The target is a two-component system response regulator from Spirochaetota, possibly a single domain of it.

Target sequence: MNILIVDDKKELCDILEDFLNELNFYKIDKVYNGLEALKKIEEKKYDLMISDIKMPIMDGIELVKNIKKLNISLHIILISGQSDLIESLQNRNLGKYDFLIKPIDTKKLTEILKSIWVF

Starting binder: EEEEEEEEEGEGGRERRLRIIRMMFSFAAKARPRKLSEEEAMKEFDEMLKKLKPPPSMTRRYRAFVLLWVED

The two are predicted to dock like this:
């Protein structure tokens, strides 16, 4: 399973990677904005992207819109510190994205991973 | 089969590391609504970690992580 972590906070990327490593997910790339994420997705196949919404250069919403244009198979988890924004996006019911509130609830993240991958 | 990178941690070390990681996310979730100052958050965080006795490199990384949630 190839995972891409996208968050402008390097420390979050590192610790999220530590958590995923403990669940035996080791194929992890980290980038720190939406533009870098889009370039990586065009260069390499990922099974899961975990991305912050609020980022410089290209935010997570714009990133997801660009990814949809590629018509690729990629599971997306969006992370936000703003519960109102996530609730609004979920109420649209326009995409199959999972959402997490920062700080990340590792129990919920594990449940999402189990739904995607047998581990 | 690249086990060499994790040999010194062992299974007990992995279990401890996972506990620390889970506690960090749980701590951040509880601390954010309380709007702790950086000093208050680090004091509470350090006290929590004393019982877990993490490796120094892990402590530095996780300390910086906690500060992300206090500022936002």
């Amino acid at each position: 399973m190839n995972i891409l972590i996208v968050d402008d906070k390097k420390e979050l990327c590192d610790i999220l990677e530590d958590f995923l490593n403990e669940l035996n997910f080791y194929k992890i790339d980290k980038v720190y904005n939406g533009l870098e994420a889009l370039k990586k997705i065009e260069e390499k196949k990922y099974d899961l992207m975990i991305s912050d919404i609020k980022m410089p250069i290209m935010d997570g919403i714009e990133l997801v819109k660009n990814i949809k244009k590629l018509n690729i198979s990629l599971h997306i988890i969006l992370i936000s510190g703003q519960s109102d924004l996530i609730e609004s996006l979920q109420n649209r019911n326009l995409g199959k994205y999972d959402f997490l509130i920062k700080p990340i609830d590792t129990k919920k993240l594990t449940e999402i991973l189990k739904s995607i991958w047998v581990f | 089969e690249e086990e060499e990178e994790e040999e010194e941690e062992g299974e007990g070390g992995r279990e401890r590391r996972l506990r620390i990681i889970r506690m960090m996310f749980s701590f951040a979730a509880k601390a954010r609504p309380r709007k702790l100052s950086e000093e208050e958050a680090m004091k509470e965080f350090d006290e929590m970690l004393k019982k877990l006795k993490p490796p120094p490199s892990m402590t530095r990384r996780y300390r910086a992580f906690v500060l992300l949630w206090v500022e936002d």

All structures and binding outcomes described here were predicted computationally, not measured.

## Trial 1: Ala29

The first edit put lysine in place of the binder's Ala29, a helix 1 residue that only grazed target Pro103. Predicted affinity was essentially unchanged, so the starting design stayed. The lysine formed a salt bridge with target Asp105, but exposed ion pairs often gain little over contact with water.

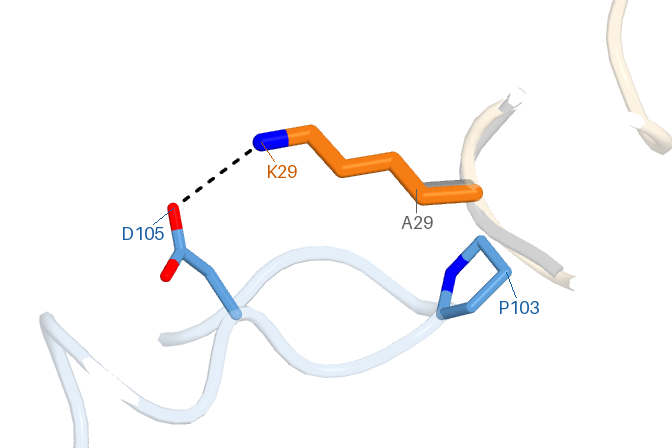
Lysine in place of Ala29 near target Pro103 and Asp105, with the old side chain gray, the new one orange and target residues blue. Dashes in these pictures mark polar contacts in a single prediction; a bond that most other predictions lack is treated as absent in the text.

## Trial 2: Arg14

Methionine went in place of Arg14, which lay against target Glu22 from helix 1. The modelled interaction got weaker, and the edit was dropped. No reliable binding arrangement emerged; an uncharged side chain probably suits this acidic neighbor less well.

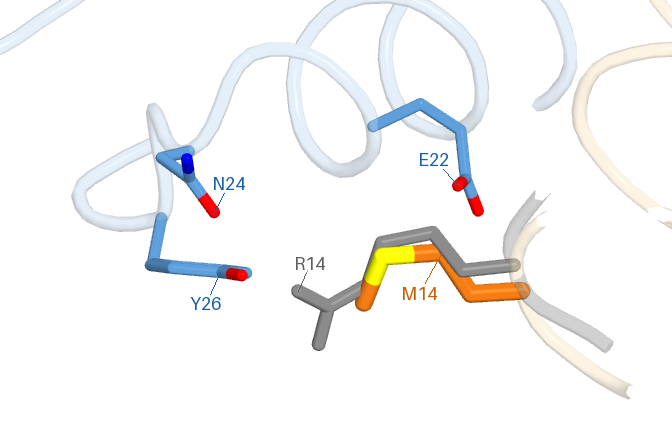
Methionine in place of Arg14, with target Glu22, Asn24 and Tyr26.

## Trial 3: Phe25

This trial put leucine in place of Phe25, whose ring rested on target Ile15, Ile104 and Thr106. Predicted affinity was lower, and phenylalanine stayed. The binder's placement became uncertain, suggesting that leucine, though hydrophobic, cannot cover this patch as an aromatic ring does.

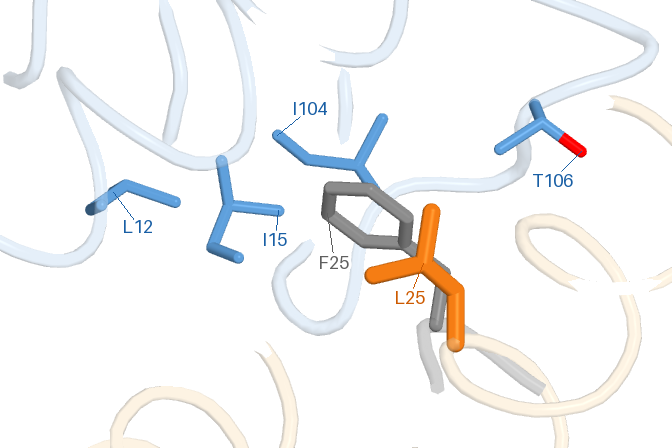
Leucine in place of Phe25, with target Leu12, Ile15, Ile104 and Thr106.

## Trial 4: Phe25, Lys30 and Met58

Three edits came together: tyrosine in place of Phe25, arginine in place of Lys30, and arginine in place of Met58 on helix 3. Of the old residues, only Phe25 steadily touched the target. The modelled interaction got stronger, making this the best design so far.

Tyr25 kept the ring's contacts, Arg30 found no steady partner, and Arg58 formed a salt bridge with target Glu22. Binder Leu68 gained contact with target Glu11 and Leu12, while binder Arg32 left target Pro103 and binder Tyr62 lost its hydrogen bond to target Asp18. The new salt bridge is a plausible contributor, but no edit was tested alone.

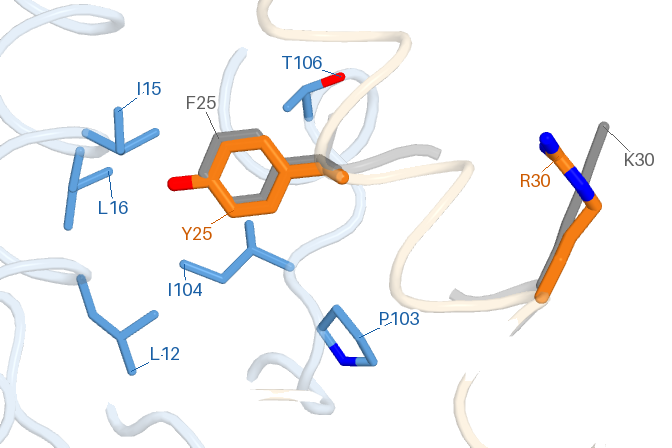
Tyrosine in place of Phe25 and arginine in place of Lys30, with target Ile15, Pro103, Ile104 and Thr106.

## Trial 5: Leu68 and Trp69

On helix 3, valine went in place of Leu68, which touched target Lys9, Glu11 and Leu12, and phenylalanine in place of Trp69, which touched target Leu12, Lys102 and Pro103. Predicted affinity was higher, and both edits entered the best design so far.

The smaller residues kept the same partners. Binder Tyr25 now also reached target Pro103, and binder Arg32 hydrogen-bonded to the backbone of target Lys102. Together, the edits may have let the binder seat more snugly.

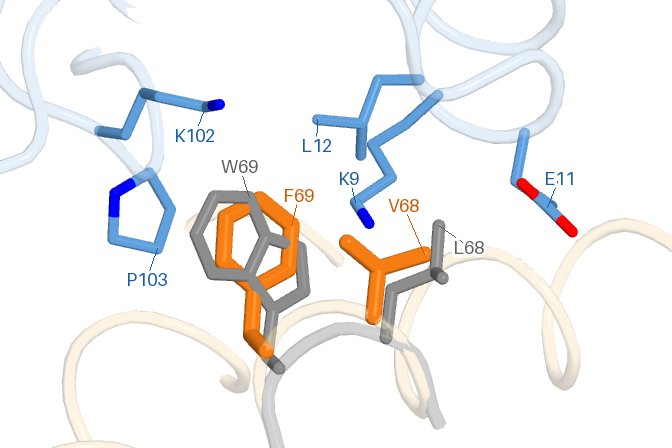
Phenylalanine in place of Trp69 and valine in place of Leu68, with target Lys9, Glu11, Leu12, Lys102 and Pro103.

## Trial 6: Arg61

Aspartate was tried in place of Arg61, a helix 3 residue that touched target Ile15 and formed a salt bridge with target Asp18. The variant was expected to be a much weaker binder and was discarded. It had no dependable docking position, probably because the charge reversal turned attraction to target Asp18 into repulsion.

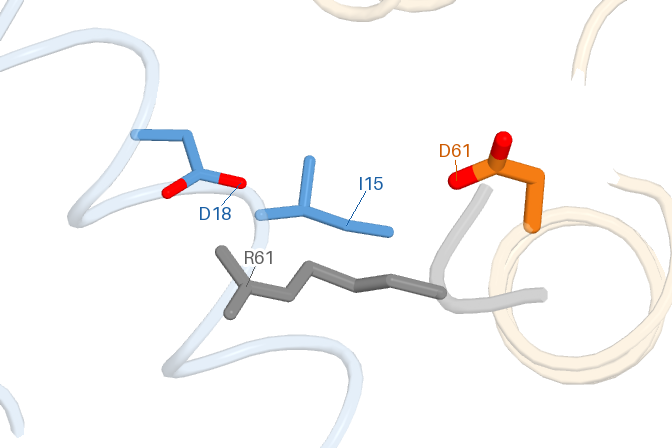
Aspartate in place of Arg61, with target Ile15 and Asp18.

## Trial 7: Arg17, Arg22 and Arg32

Helix 1 received leucine in place of Arg17, valine in place of Arg22 and alanine in place of Arg32. These arginines had, respectively, paired with target Glu22, leaned on target Thr106 and hydrogen-bonded to the backbone of target Lys102. Predicted affinity was far lower, and none of the edits was kept. The complex could not be modelled reliably. Losing polar contacts and positive charge beside an acidic surface likely hurt, though the blame cannot be divided.

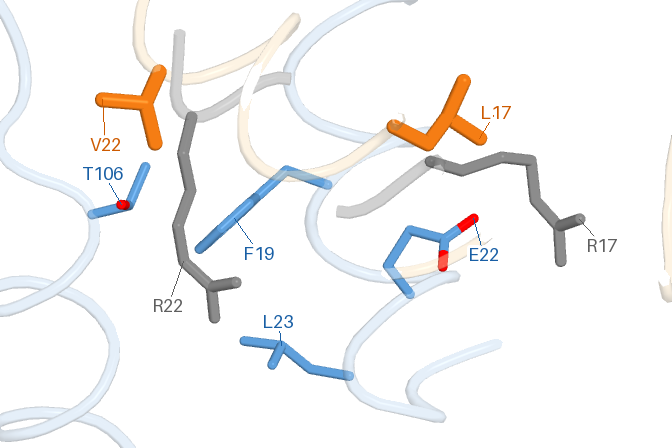
Valine in place of Arg22 and leucine in place of Arg17, with target Phe19, Glu22, Leu23 and Thr106.

## Trial 8: Arg22 and Val68

Leucine went in place of Arg22, which contacted target Thr106, and tyrosine in place of Val68, which sat against target Lys9, Glu11 and Leu12. The modelled interaction got much weaker, so both were dropped. No convincing complex was found. Tyrosine may be too bulky here, but the lost arginine could also be responsible.

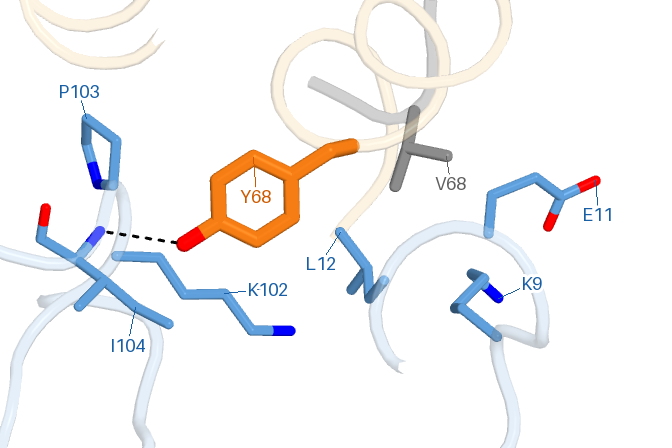
Tyrosine in place of Val68, with target Lys9, Glu11, Leu12 and Lys102 to Ile104.

## Trial 9: Arg17 and Phe69

This trial combined glycine in place of Arg17, a salt-bridge partner of target Glu22, with tyrosine in place of Phe69, which touched target Leu12, Lys102 and Pro103. Predicted affinity was much lower, and the pair was rejected.

Gly17 hardly reached target Glu22. Tyr69 kept its other partners but lost target Lys102, as did binder Arg32. Glycine removes the charge and tends to destabilize helices, while the added hydroxyl may have disturbed the fit at the target's loop. Either could explain the loss.

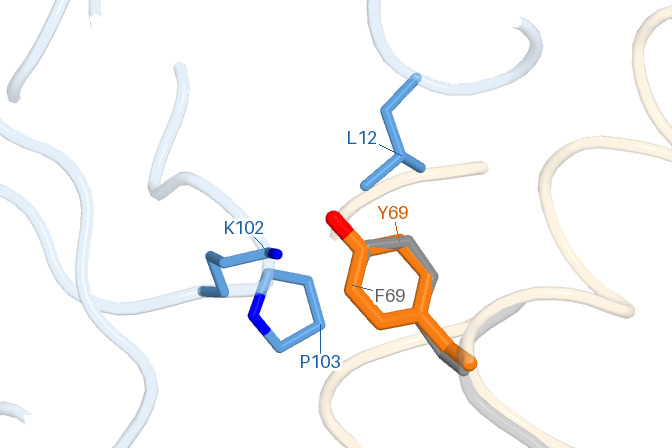
Tyrosine in place of Phe69, with target Leu12, Lys102 and Pro103.

## Trial 10: Glu71

Asparagine went in place of Glu71, at the end of helix 3 and without steady target contact. The result was expected to be a stronger binder and became the best design so far. Asn71 had no lasting partner either, so contacts do not explain the gain. Removing a negative charge might help near an acidic target surface.

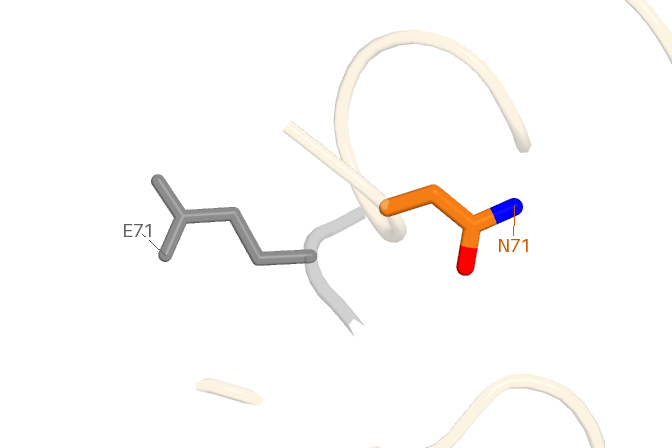
Asparagine in place of Glu71, with no target residue close enough to draw.

## Trial 11: Ala64

Next came threonine in place of Ala64, which faced target Glu11 from helix 3. The modelled interaction got far weaker, and alanine stayed. Threonine touched the same residue, so the contacts offer no explanation. Its branched side chain may crowd the site, and it is less suited to a helix.

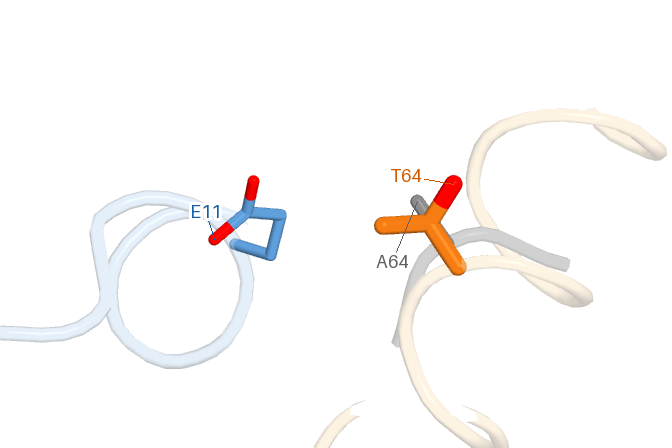
Threonine in place of Ala64, with target Glu11.

## Trial 12: Arg61, Phe65 and Asp72

The edits were threonine in place of Arg61, alanine in place of Phe65 and glutamine in place of Asp72. Arg61 had paired with target Asp18, Phe65 had covered target Leu12 and Ile15, and the terminal Asp72 had no steady contact. Predicted affinity was lower, and the edits were set aside.

Thr61 only brushed target Ile15 and Asp18, Ala65 kept just target Ile15, and Gln72 skimmed target Lys9, Leu12 and Lys102. Binder Arg58 lost its salt bridge. New contacts from binder Ile21 to target Ile15 and binder Arg22 to target Thr106 apparently could not offset the lost charge pairing and hydrophobic cover.

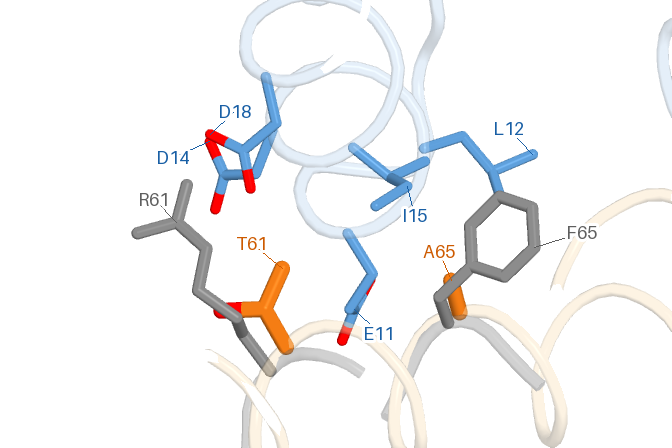
Alanine in place of Phe65 and threonine in place of Arg61, with target Leu12, Ile15 and Asp18.

## Trial 13: Leu18, Arg32 and Arg61

Asparagine went in place of Leu18, phenylalanine in place of Arg32 and histidine in place of Arg61. Leu18 had rested on target Phe19 and Glu22, while the arginines had engaged the target's Lys102 backbone and Asp18, respectively. This variant was expected to be a far weaker binder and was not kept. Its position on the target was unresolved. Each edit plausibly cost something: hydrophobic contact, a hydrogen bond or a salt bridge.

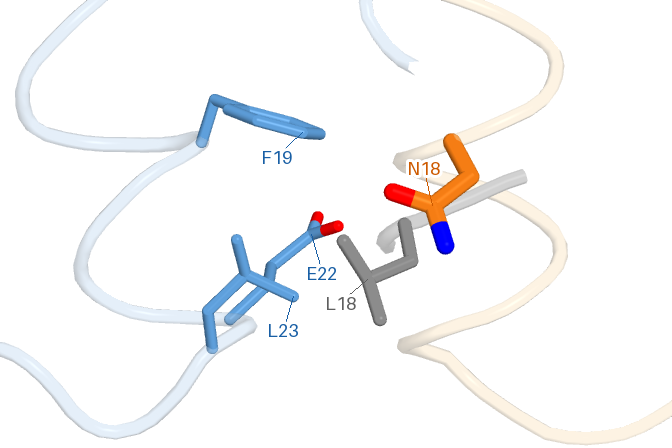
Asparagine in place of Leu18, with target Phe19, Glu22 and Leu23.

## Trial 14: Asp72

Glutamine in place of Asp72, which had no steady target contact, was now tested alone. Predicted affinity held about level, and the best design so far stood. Gln72 also found no partner, and evidently not every removal of negative charge helps.

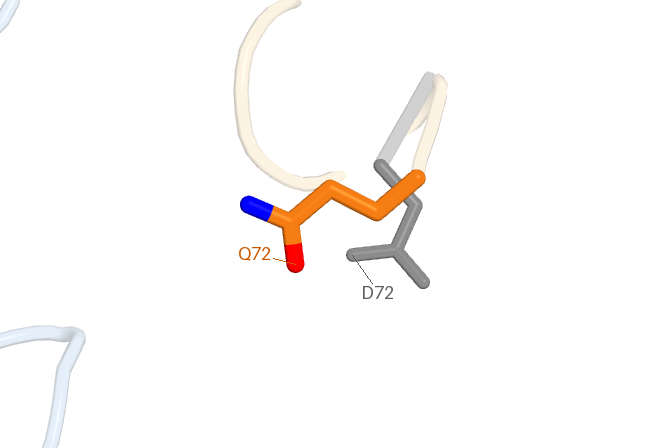
Glutamine in place of Asp72, with no target residue close enough to draw.

## Trial 15: Glu7

Glutamine went in place of Glu7, a binder loop residue with no regular target contact. The modelled interaction stayed about the same, and the edit was not adopted. Gln7 likewise stayed clear of the target, which probably explains the indifference.

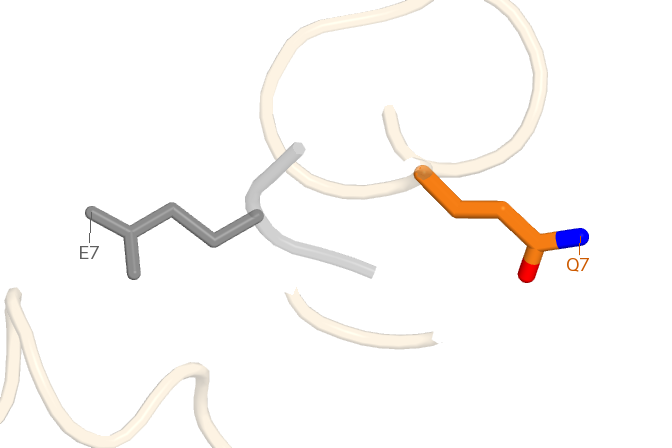
Glutamine in place of Glu7, with the old binder laid onto the new pose and no target residue close enough to draw.

## Trial 16: Phe45 and Asp72

Leucine in place of Phe45, on helix 2, accompanied glutamine in place of Asp72. Neither old residue steadily touched the target. Predicted affinity was much lower, and both edits were dropped.

The binder shifted, with Leu45 still off the interface and Gln72 grazing target Gly81 and Lys102. Binder Arg22 gained contact with target Phe19 and hydrogen bonds to target Thr106, but binder Arg58 and Arg61 lost their salt bridges and binder Met24 left target Ile15. Since the glutamine alone was neutral, suspicion falls on position 45, where phenylalanine may brace the binder's helices.

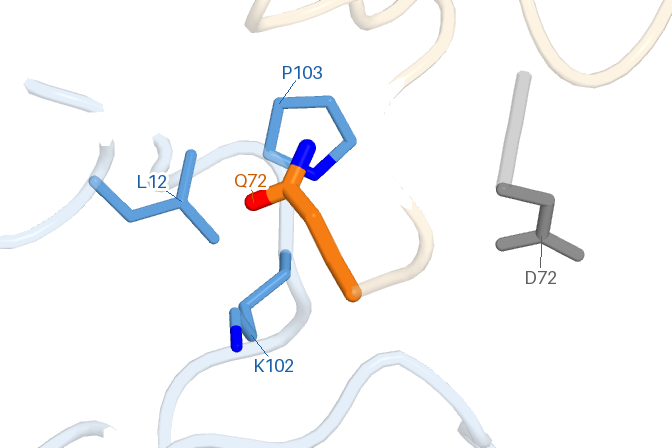
Glutamine in place of Asp72 near target Leu12, Lys102 and Pro103, with the old binder laid onto the new pose.

## Trial 17: Arg17, Leu18 and Ala29

Helix 1 took histidine in place of Arg17, glycine in place of Leu18 and leucine in place of Ala29. The old residues had, in turn, paired with target Glu22, covered target Phe19 and Glu22, and touched target Pro103. The modelled interaction got much weaker, and the edits were rejected. No trustworthy arrangement emerged. Losing both charge and hydrophobic cover around target Glu22 and Phe19 is a likely cause, though Leu29 may have contributed.

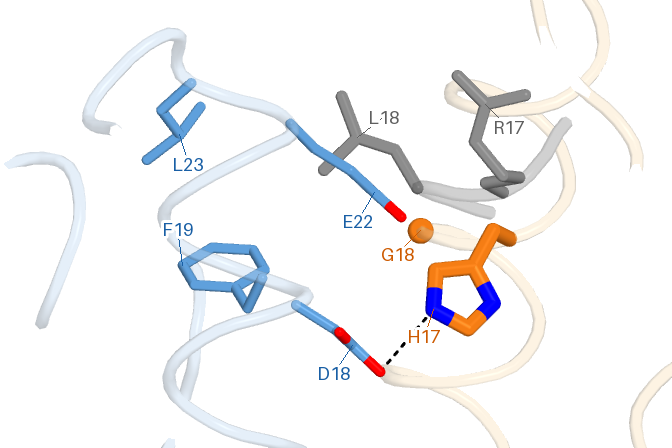
Glycine in place of Leu18 and histidine in place of Arg17, with target Asp18, Phe19, Glu22 and Leu23.

## What the predictions favor

The overall best came from trial 10 and carried Tyr25, Arg30, Arg58, Val68, Phe69 and Asn71. Its interface was confidently modelled, and its predicted affinity was far higher than the starting design's.

Final binder: EEEEEEEEEGEGGRERRLRIIRMMYSFAARARPRKLSEEEAMKEFDEMLKKLKPPPSRTRRYRAFVLVFVND

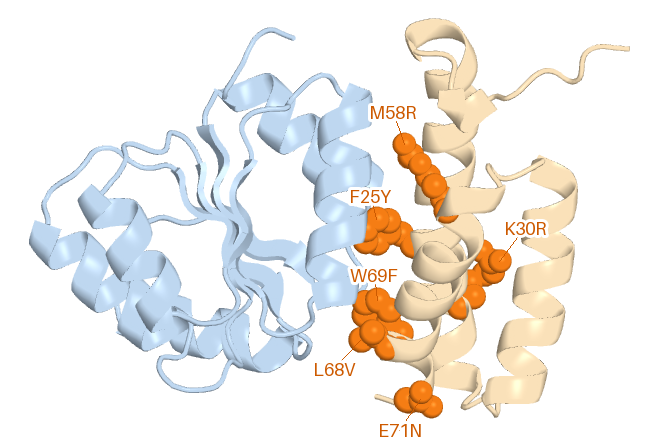
The final complex, with the target pale blue, the binder pale orange and side chains that differ from the start as orange spheres.

The predictions favor hydrophobic cover from helices 1 and 3: binder Leu18 and Ile21 on target Phe19, binder Met24, Tyr62 and Phe65 on target Ile15, and an aromatic ring at binder position 25 spanning target Ile15, Pro103, Ile104 and Thr106. Near target Glu11 and Leu12, they favor alanine at binder position 64 and, as a pair, valine at 68 and phenylalanine at 69.

Around that patch, they favor arginines: binder positions 14, 17 and 58 for target Glu22, position 61 for target Asp18, and position 32 for the target's Lys102 backbone. The changes to avoid are removing or reversing those charges, shrinking the ring at binder position 25, putting threonine at 64 and probably trimming Phe45. Glycine in helix 1, a smaller residue at 65 and tyrosine at 68 or 69 also look risky, though they were tested only alongside other edits.